User: I want to learn what makes a binder better against one target, the archease from an Anaerolineae bacterium. The binder is a minibinder of 77 residues.
Target sequence: MTRFYQELEHTADWTVRVWGDSLAALFEHAAEAMFELQGADLDANAPVINAIDCEAPDLEALLIAWLSELLYRSETADVVYTRFSIEITEDAAAQSFQLAASASGHRGRGPLSHVKAVTYYNLAVEQTAAGWEATITFDT
Starting binder sequence: RVRVRFARYRDEDLRRLLAANADHIRSLGPDLPPGAAREFRWETPRGPFTLTIRRSRRHPDFLWVMARPLPERLRRR

Co-folded model of the target and the binder:
Amino acid sequence: MTRFYQELEHTADWTVRVWGDSLAALFEHAAEAMFELQGADLDANAPVINAIDCEAPDLEALLIAWLSELLYRSETADVVYTRFSIEITEDAAAQSFQLAASASGHRGRGPLSHVKAVTYYNLAVEQTAAGWEATITFDT
Amino acid sequence: RVRVRFARYRDEDLRRLLAANADHIRSLGPDLPPGAAREFRWETPRGPFTLTIRRSRRHPDFLWVMARPLPERLRRR
Repeated sequence: MTRFYQELEHTADWTVRVWGDSLAALFEHAAEAMFELQGADLDANAPVINAIDCEAPDLEALLIAWLSELLYRSETADVVYTRFSIEITEDAAAQSFQLAASASGHRGRGPLSHVKAVTYYNLAVEQTAAGWEATITFDT
Repeated sequence: RVRVRFARYRDEDLRRLLAANADHIRSLGPDLPPGAAREFRWETPRGPFTLTIRRSRRHPDFLWVMARPLPERLRRR
């Protein structure tokens, strides 16, 4: 049983709370939540591997860029992503955060539901005593 | 004075299109408080895009702009 997110509201939009013991773990768990909420099996074989790079001026924008890129690629390449390897670094000189990731999945979305967008609504990436957390709202 | 910064794109023509429209894009979100964002559909010669304009709490001196192609499923008639 996965204990890295909790669905808070399931109506016209989906809102989830996600956490991790590092920024990379938080971003990984956010992606897992996004695909699992669409109906993905996170234990499925994942022979498709794609590299994803993102840059943003803050962690909220980086999270949005990360999840948005996954949604776009999933829709256009007919891929379900279920496993992730992520490195996040801060470039203070460039006033930015950089994400480099490998996303693994399988072709064929089949009957998965769709997320229209990930939104900034009440989004904050916050450091906690145990690591990191965010509350994320998806437009469905 | 609020500046506009664009997300990096490998597509040079897209980067030039965004730069050529920087003043218009700046006018789309003149009163965003720090931490806020607005999303627009932006029709271009390259097709429809979702344009997101955000003002970062961390760097409130600029507007962060992302333009992503609209997936075919979300493109209307």
How does the starting design sit?

Reply: First, a caution: the structures and the binding results we discuss all come out of a model, and none was measured in a laboratory. In the modelled complex, the binder's strand 4 and the loops around it do much of the work. W64 lies against the target's E55, A56 and P57, with F62 also on P57. Further along, M66 meets the target's A65, R68 meets S68 and P69 meets Y72.

The binder is rich in arginine and this face of the target is rich in acids. R8 pairs with the target's E55, R54 with D58 and E60, R58 with E90, and R73 with E75. R5, on strand 1, hydrogen-bonds to the backbone of the target's A94. On the binder's strands 2 and 3, A37, T52 and R54 rest on the target's Y120. This design is the first template, and each variant is compared with the best one so far.

User: Start with T50R + H59Y + M66E. Position 50 is on strand 3, 59 in a loop and 66 on strand 4. What happens?

Reply: The T50R + H59Y + M66E variant is predicted to bind more tightly than the template, so it becomes the new template. T50 had no lasting contact, whereas R50 lies on the target's A117 and forms a salt bridge with D139. Y59 keeps H59's packing on P57 and Q95, but trades a hydrogen bond with Q95 for one with E90. M66 packed on the target's A65; E66 instead packs on Y120 and hydrogen-bonds to it.

The whole pose also shifts. The binder's S56 and R57 gain polar contacts with the target's P57 backbone and E60, while R73 loses H114. The opposite charges of R50 and D139 may help, but the three swaps arrive together, so none can claim the credit.

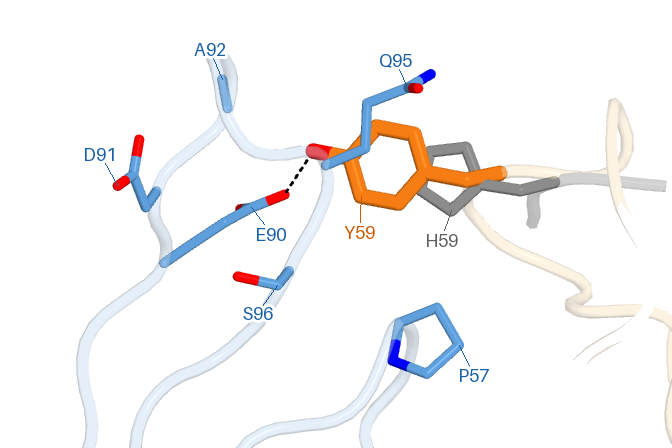
Close-up of H59Y, with the old side chain in gray, the new one in orange, and the target's P57, E90, D91, A92, Q95 and S96 in blue. Here and below, any dashes link polar atoms that lie close in one sampled model; the text counts only contacts that most of the models share.

User: Next, R5Q + E39Q + P71K, on strand 1, strand 2 and a loop near the binder's C-terminus. Does the template tolerate it?

Reply: No, the R5Q + E39Q + P71K variant scores far below the template, which stays in place. In the template, R5 sits loosely near the target's A94, Q95 and S96, E39 near T119 and Y120, and P71 near K116. With the swaps, the model can't settle on a placement for the binder, so there are no new contacts to read. R5Q does remove a positive charge, but this variant can't say which swap does the damage.

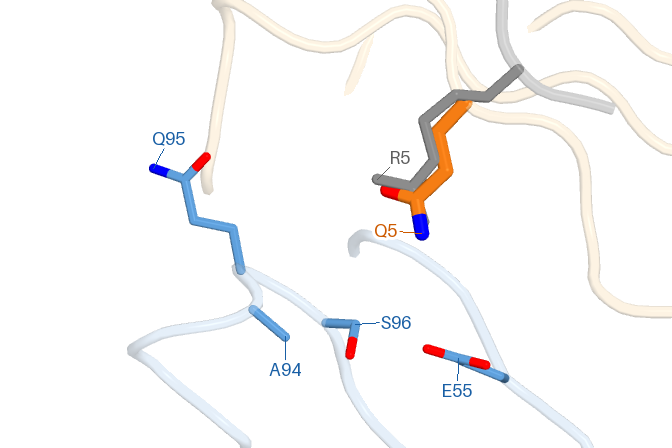
Close-up of R5Q beside the target's E55, A94, Q95 and S96.

User: What about R50D alone, putting an acid at that strand 3 position?

Reply: R50D is predicted to be harmful, and the template is kept. R50 packs on the target's A117 and pairs with D139; D50 has no lasting contact with the target. The likely reason is charge, since an acid can't form a salt bridge with D139 and would tend to be repelled by it. As the only swap here, R50D ties the loss to this position.

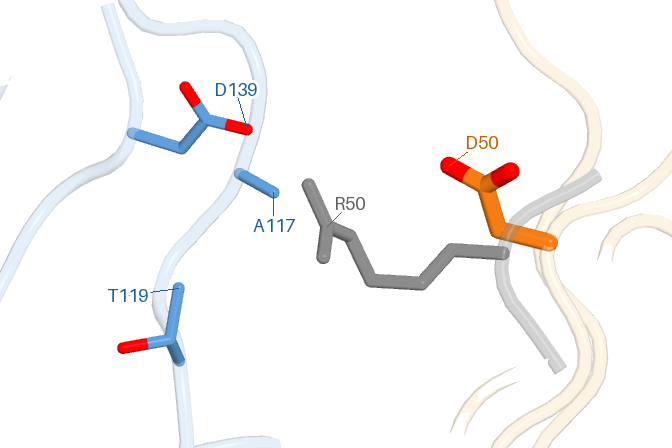
Close-up of R50D beside the target's A117, T119 and D139.

User: Now R5M + E39K + R75D. That is strand 1, strand 2 and the C-terminal tail.

Reply: The R5M + E39K + R75D variant is predicted to bind far more weakly, so the template doesn't change. Before the swaps, R5 and E39 make only loose contact with the same target residues as before, and R75 skims K116. Afterwards the model again has no placement it trusts, which leaves the contacts silent about the cause. M5 lacks arginine's charge, which may matter, but the other two swaps could be to blame as well.

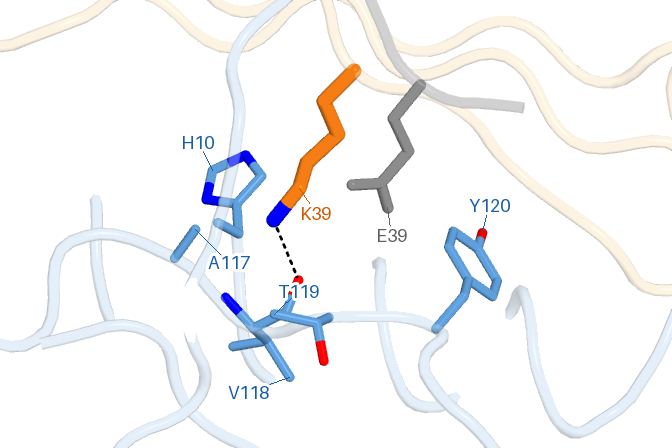
Close-up of E39K beside the target's H10, A117, V118, T119 and Y120.

User: Try L74F, in the loop near the C-terminus. One greasy side chain replaces another.

Reply: L74F is predicted to be harmless, with no real gain, so the template keeps L74. Both L74 and F74 pack on the target's H114 and K116. Elsewhere, the binder's R73 picks up packing on H114, while S56 loses its hydrogen bond to the backbone of P57. Presumably either side chain is nonpolar and large enough to cover this spot.

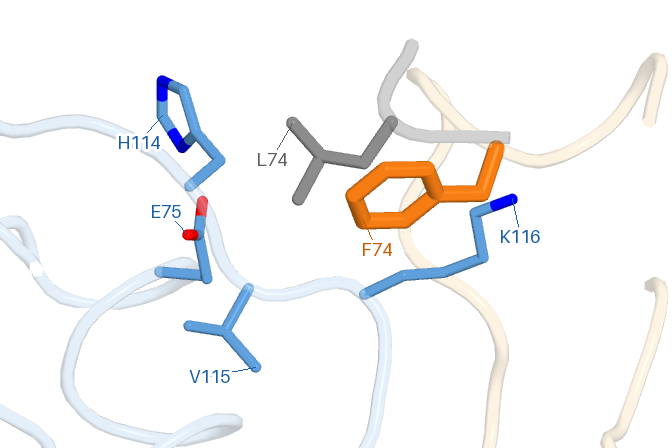
Close-up of L74F beside the target's E75, H114, V115 and K116.

User: And R8K, in the loop after strand 1?

Reply: It makes little difference: R8K scores level with the template, which is retained. R8 has no lasting contact in the current template, although it paired with the target's E55 in the starting design. K8 forms that salt bridge again. R73 also gains packing on H114, and S56 loses its bond to the P57 backbone. Both side chains are positively charged, which probably explains why they are interchangeable beside an acid.

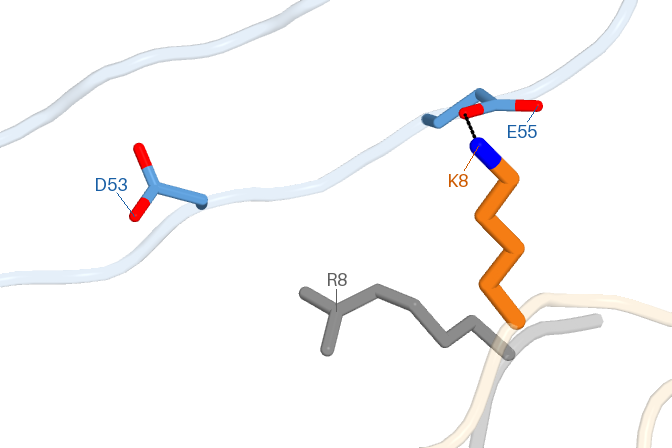
Close-up of R8K beside the target's D53 and E55.

User: How about R68Q on strand 4, which gives up a charge but stays polar?

Reply: R68Q scores below the template, so R68 stays. R68 packs on the target's S68, and Q68 hydrogen-bonds to that same residue, which might have looked like an improvement. Away from the swap, R3 and Y59 gain contacts with the target's Q95 and S96, but A37 lets go of Y120, R50 of A117 and S56 of D58. One possible reason is size, since glutamine is smaller than arginine and offers less to pack with. The new hydrogen bond evidently doesn't make up for the rest.

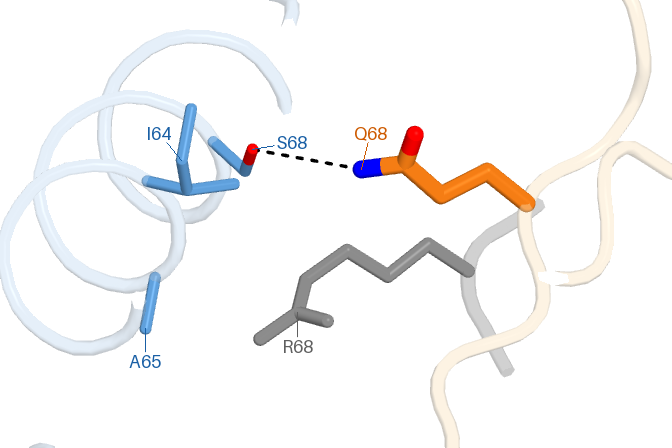
Close-up of R68Q beside the target's I64, A65 and S68.

User: Back to position 50, with R50F + R76H + R77T. The last two are at the very end of the tail.

Reply: The R50F + R76H + R77T variant is predicted to bind more weakly, and the template holds. F50 has no lasting contact, so the packing on the target's A117 and the salt bridge with D139 both go. R76 and R77 only graze K116 to begin with, and their replacements don't hold on to the target either. R73 gains packing on K116, while S56 loses D58. An uncharged phenylalanine can't pair with D139, which fits the result for R50D, though the tail swaps may contribute.

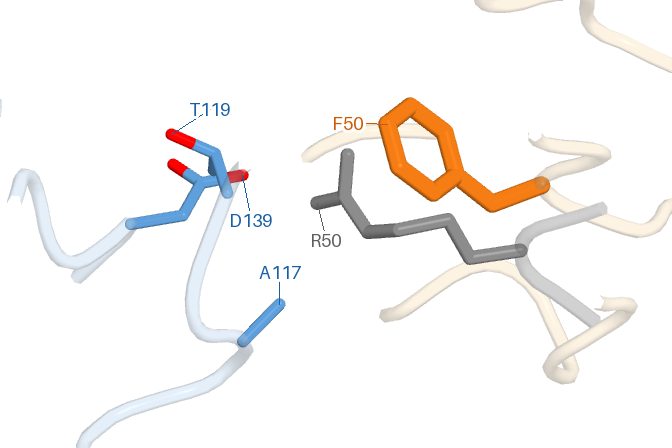
Close-up of R50F beside the target's A117, T119 and D139.

User: Now W64F on strand 4, one aromatic for another.

Reply: W64F is predicted to be very harmful, so the template keeps its tryptophan. W64 packs on the target's A56 and P57, whereas F64 reaches only P57. R54 also loses its salt bridge with E60, and S56 loses its contacts with P57. R5 and R73 find some new packing, on P57 and H114, without rescuing the variant. Phenylalanine is aromatic too but smaller, so the likely problem is lost bulk.

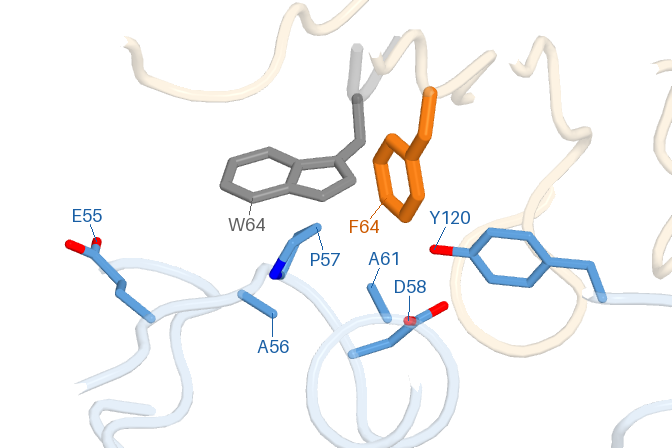
Close-up of W64F beside the target's E55, A56, P57, D58, A61 and Y120.

User: Consider R58W + L74Y + R75G, all three in loops.

Reply: The R58W + L74Y + R75G variant scores below the template, which is carried on. R58 has a salt bridge with the target's E90; W58 packs on D58 and F97 instead. Y74 keeps K116 but drops H114, and G75 loses R75's faint touch on K116. Around them, R54, S56 and F62 gain packing, while R50 loses A117, S56 its hydrogen bond to D58, and Y59 its packing on P57. Tryptophan can't replace arginine's charge opposite E90, a plausible cost, but the three swaps can't be separated.

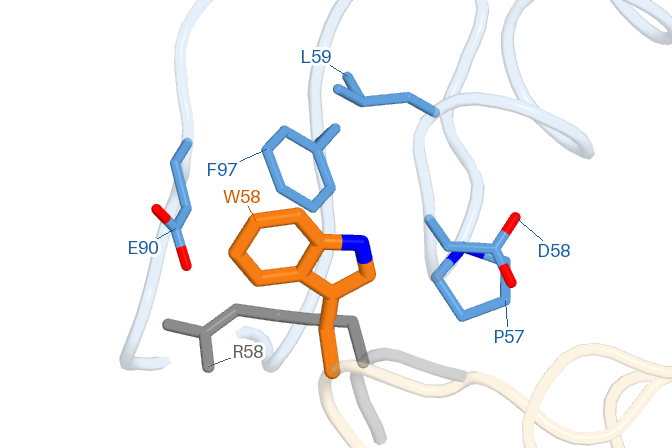
Close-up of R58W beside the target's P57, D58, L59, E90 and F97.

User: Position 68 again, this time as R68F?

Reply: R68F comes out about even with the template, so R68 remains. F68 still packs on the target's S68 and adds I64, while S56 loses its hydrogen bond to the P57 backbone. Taken with R68Q, this suggests that a bulky side chain matters more here than a positive charge.

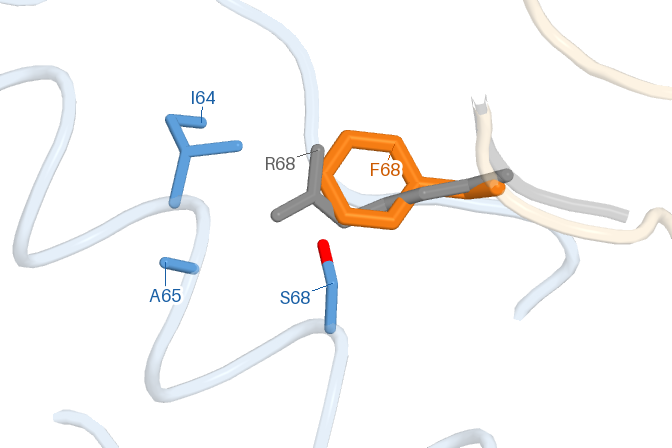
Close-up of R68F beside the target's I64, A65 and S68.

User: What does E39Y + W64D + R75Q do, on strand 2, strand 4 and the tail?

Reply: The E39Y + W64D + R75Q variant is predicted to bind far more weakly, and the template stands. E39 and R75 touch the target only lightly, but W64 packs on A56 and P57. The model finds no dependable placement for the new version. A small, charged aspartate is a poor stand-in for a large aromatic against alanine and proline, so W64D is the natural suspect, though not an isolated one.

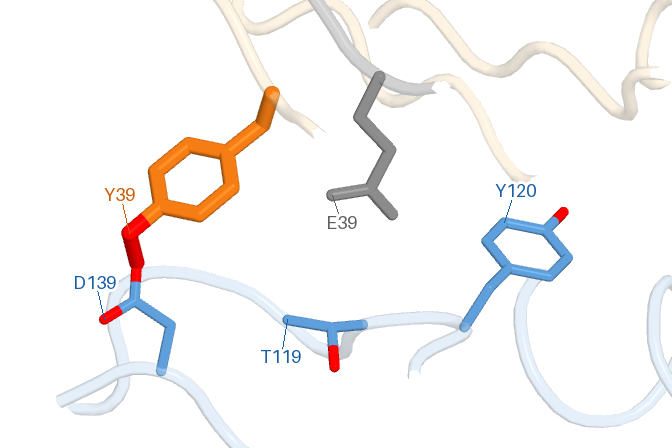
Close-up of E39Y beside the target's T119, Y120 and D139.

User: Then A7P, in the loop beside R8?

Reply: A7P is predicted to be helpful, and it joins the template. The direct contacts hardly explain this: A7 has none that last, and P7 only brushes the target's E55. The pose shifts, though. R73 regains its packing and hydrogen bond with H114, plus a hydrogen bond to the backbone of V115. In exchange, S56 loses its contacts with P57, and Y59 its hydrogen bond to E90. Proline restricts the backbone, so a stiffer loop is a possible reason.

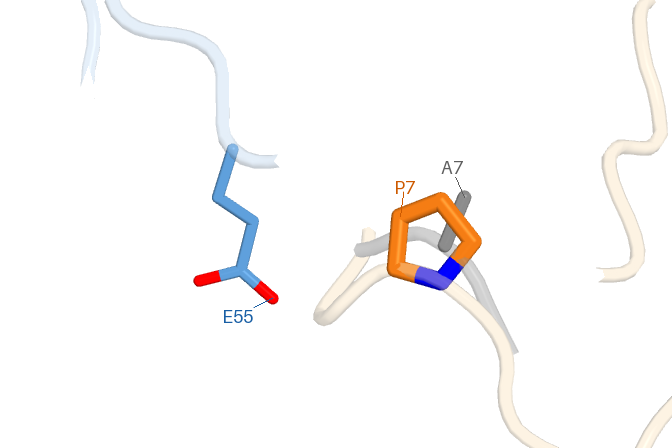
Close-up of A7P beside the target's E55.

User: On that template, how does W64L fare?

Reply: W64L is predicted to be severely harmful, so W64 stays. Tryptophan's packing on the target's A56 and P57 is replaced by no placement the model trusts. Leucine is greasy but smaller and not aromatic, so being nonpolar is apparently not enough here.

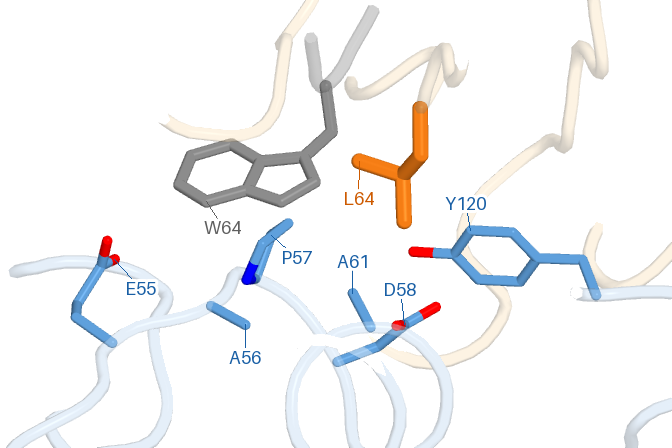
Close-up of W64L beside the target's E55, A56, P57, D58, A61 and Y120.

User: And R54Y on strand 3, where a charge gives way to an aromatic ring?

Reply: R54Y scores above the template and replaces it. R54 forms salt bridges with the target's D58 and E60 and packs on Y120. Y54 gives up both salt bridges, but hydrogen-bonds to D58 and packs on D58, A61 and Y120. R57 also gains a hydrogen bond to the backbone of L123. Tyrosine probably suits this mixed spot because it offers both an aromatic ring and a polar hydroxyl.

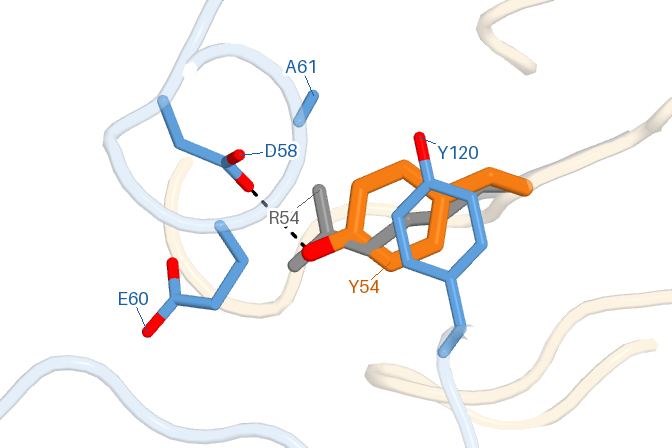
Close-up of R54Y beside the target's D58, E60, A61 and Y120.

User: What about E39N alone, on strand 2?

Reply: E39N is predicted to be neutral, so the template keeps E39. E39 does no more than brush the target's V118, and N39 has no lasting contact. With so little at stake, the side chain here probably matters little.

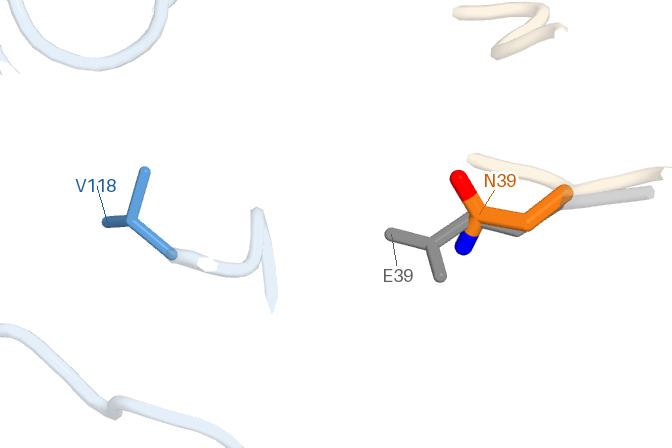
Close-up of E39N beside the target's V118.

User: And P71Q, in the loop after strand 4?

Reply: P71Q lands about level with the template, which is left as it is. P71 packs on the target's Y72 and E75, while Q71 touches Y72, E75 and T76 only lightly. R50 regains its salt bridge with D139 and R58 gains packing on D58, but R8 loses E55 and R57 loses the L123 backbone. These gains and losses may roughly cancel.

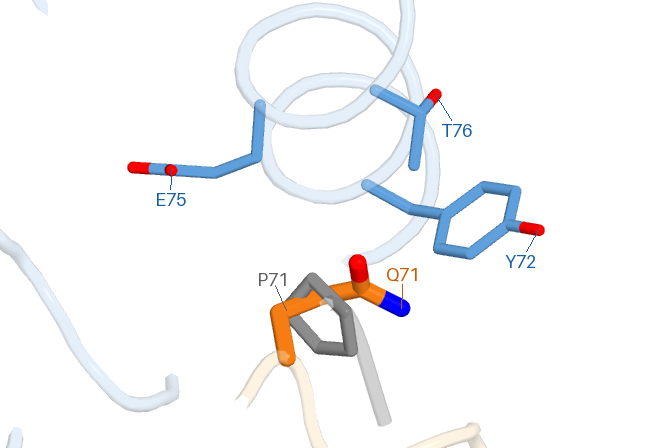
Close-up of P71Q beside the target's Y72, E75 and T76.

User: Which design is best overall?

Reply: The best is the template that R54Y produced. It carries T50R + H59Y + M66E + A7P + R54Y and is predicted to bind far more tightly than the starting design.
Final binder sequence: RVRVRFPRYRDEDLRRLLAANADHIRSLGPDLPPGAAREFRWETPRGPFRLTIYRSRRYPDFLWVEARPLPERLRRR

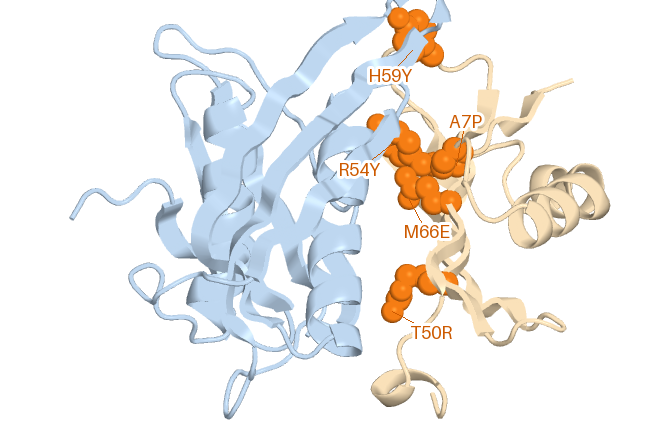
The whole final complex, with the target in pale blue, the binder in pale orange, and the side chains that differ from the start as orange spheres.

User: So what does this target want from a binder?

Reply: Above all, the predictions favor a tryptophan at position 64, against the target's A56 and P57. Phenylalanine and leucine each fail badly there on their own, so avoid shrinking it. At 54 they favor tyrosine over arginine, for packing on A61 and Y120 and a hydrogen bond to D58.

Position 50 favors arginine near A117 and D139. Aspartate is worse by itself, and phenylalanine is worse alongside tail swaps. Elsewhere, positive charge suits the target's acids. Arginine or lysine serves at 8 near E55, and arginine is the safer choice at 58 near E90, though R58W was only tried in company. R5 also looks worth keeping, but both variants that changed it changed other positions too.

Position 68 wants bulk, as arginine or phenylalanine, rather than glutamine. Position 74 accepts leucine or phenylalanine. Proline is favored at 7, for reasons the contacts leave open. E39N and P71Q are tolerated, so those positions offer some freedom. Y59 and E66 belong to a helpful set, but their separate worth is unknown.

Finally, don't judge a swap by one new contact. R68Q gains a hydrogen bond and is still predicted to bind more weakly.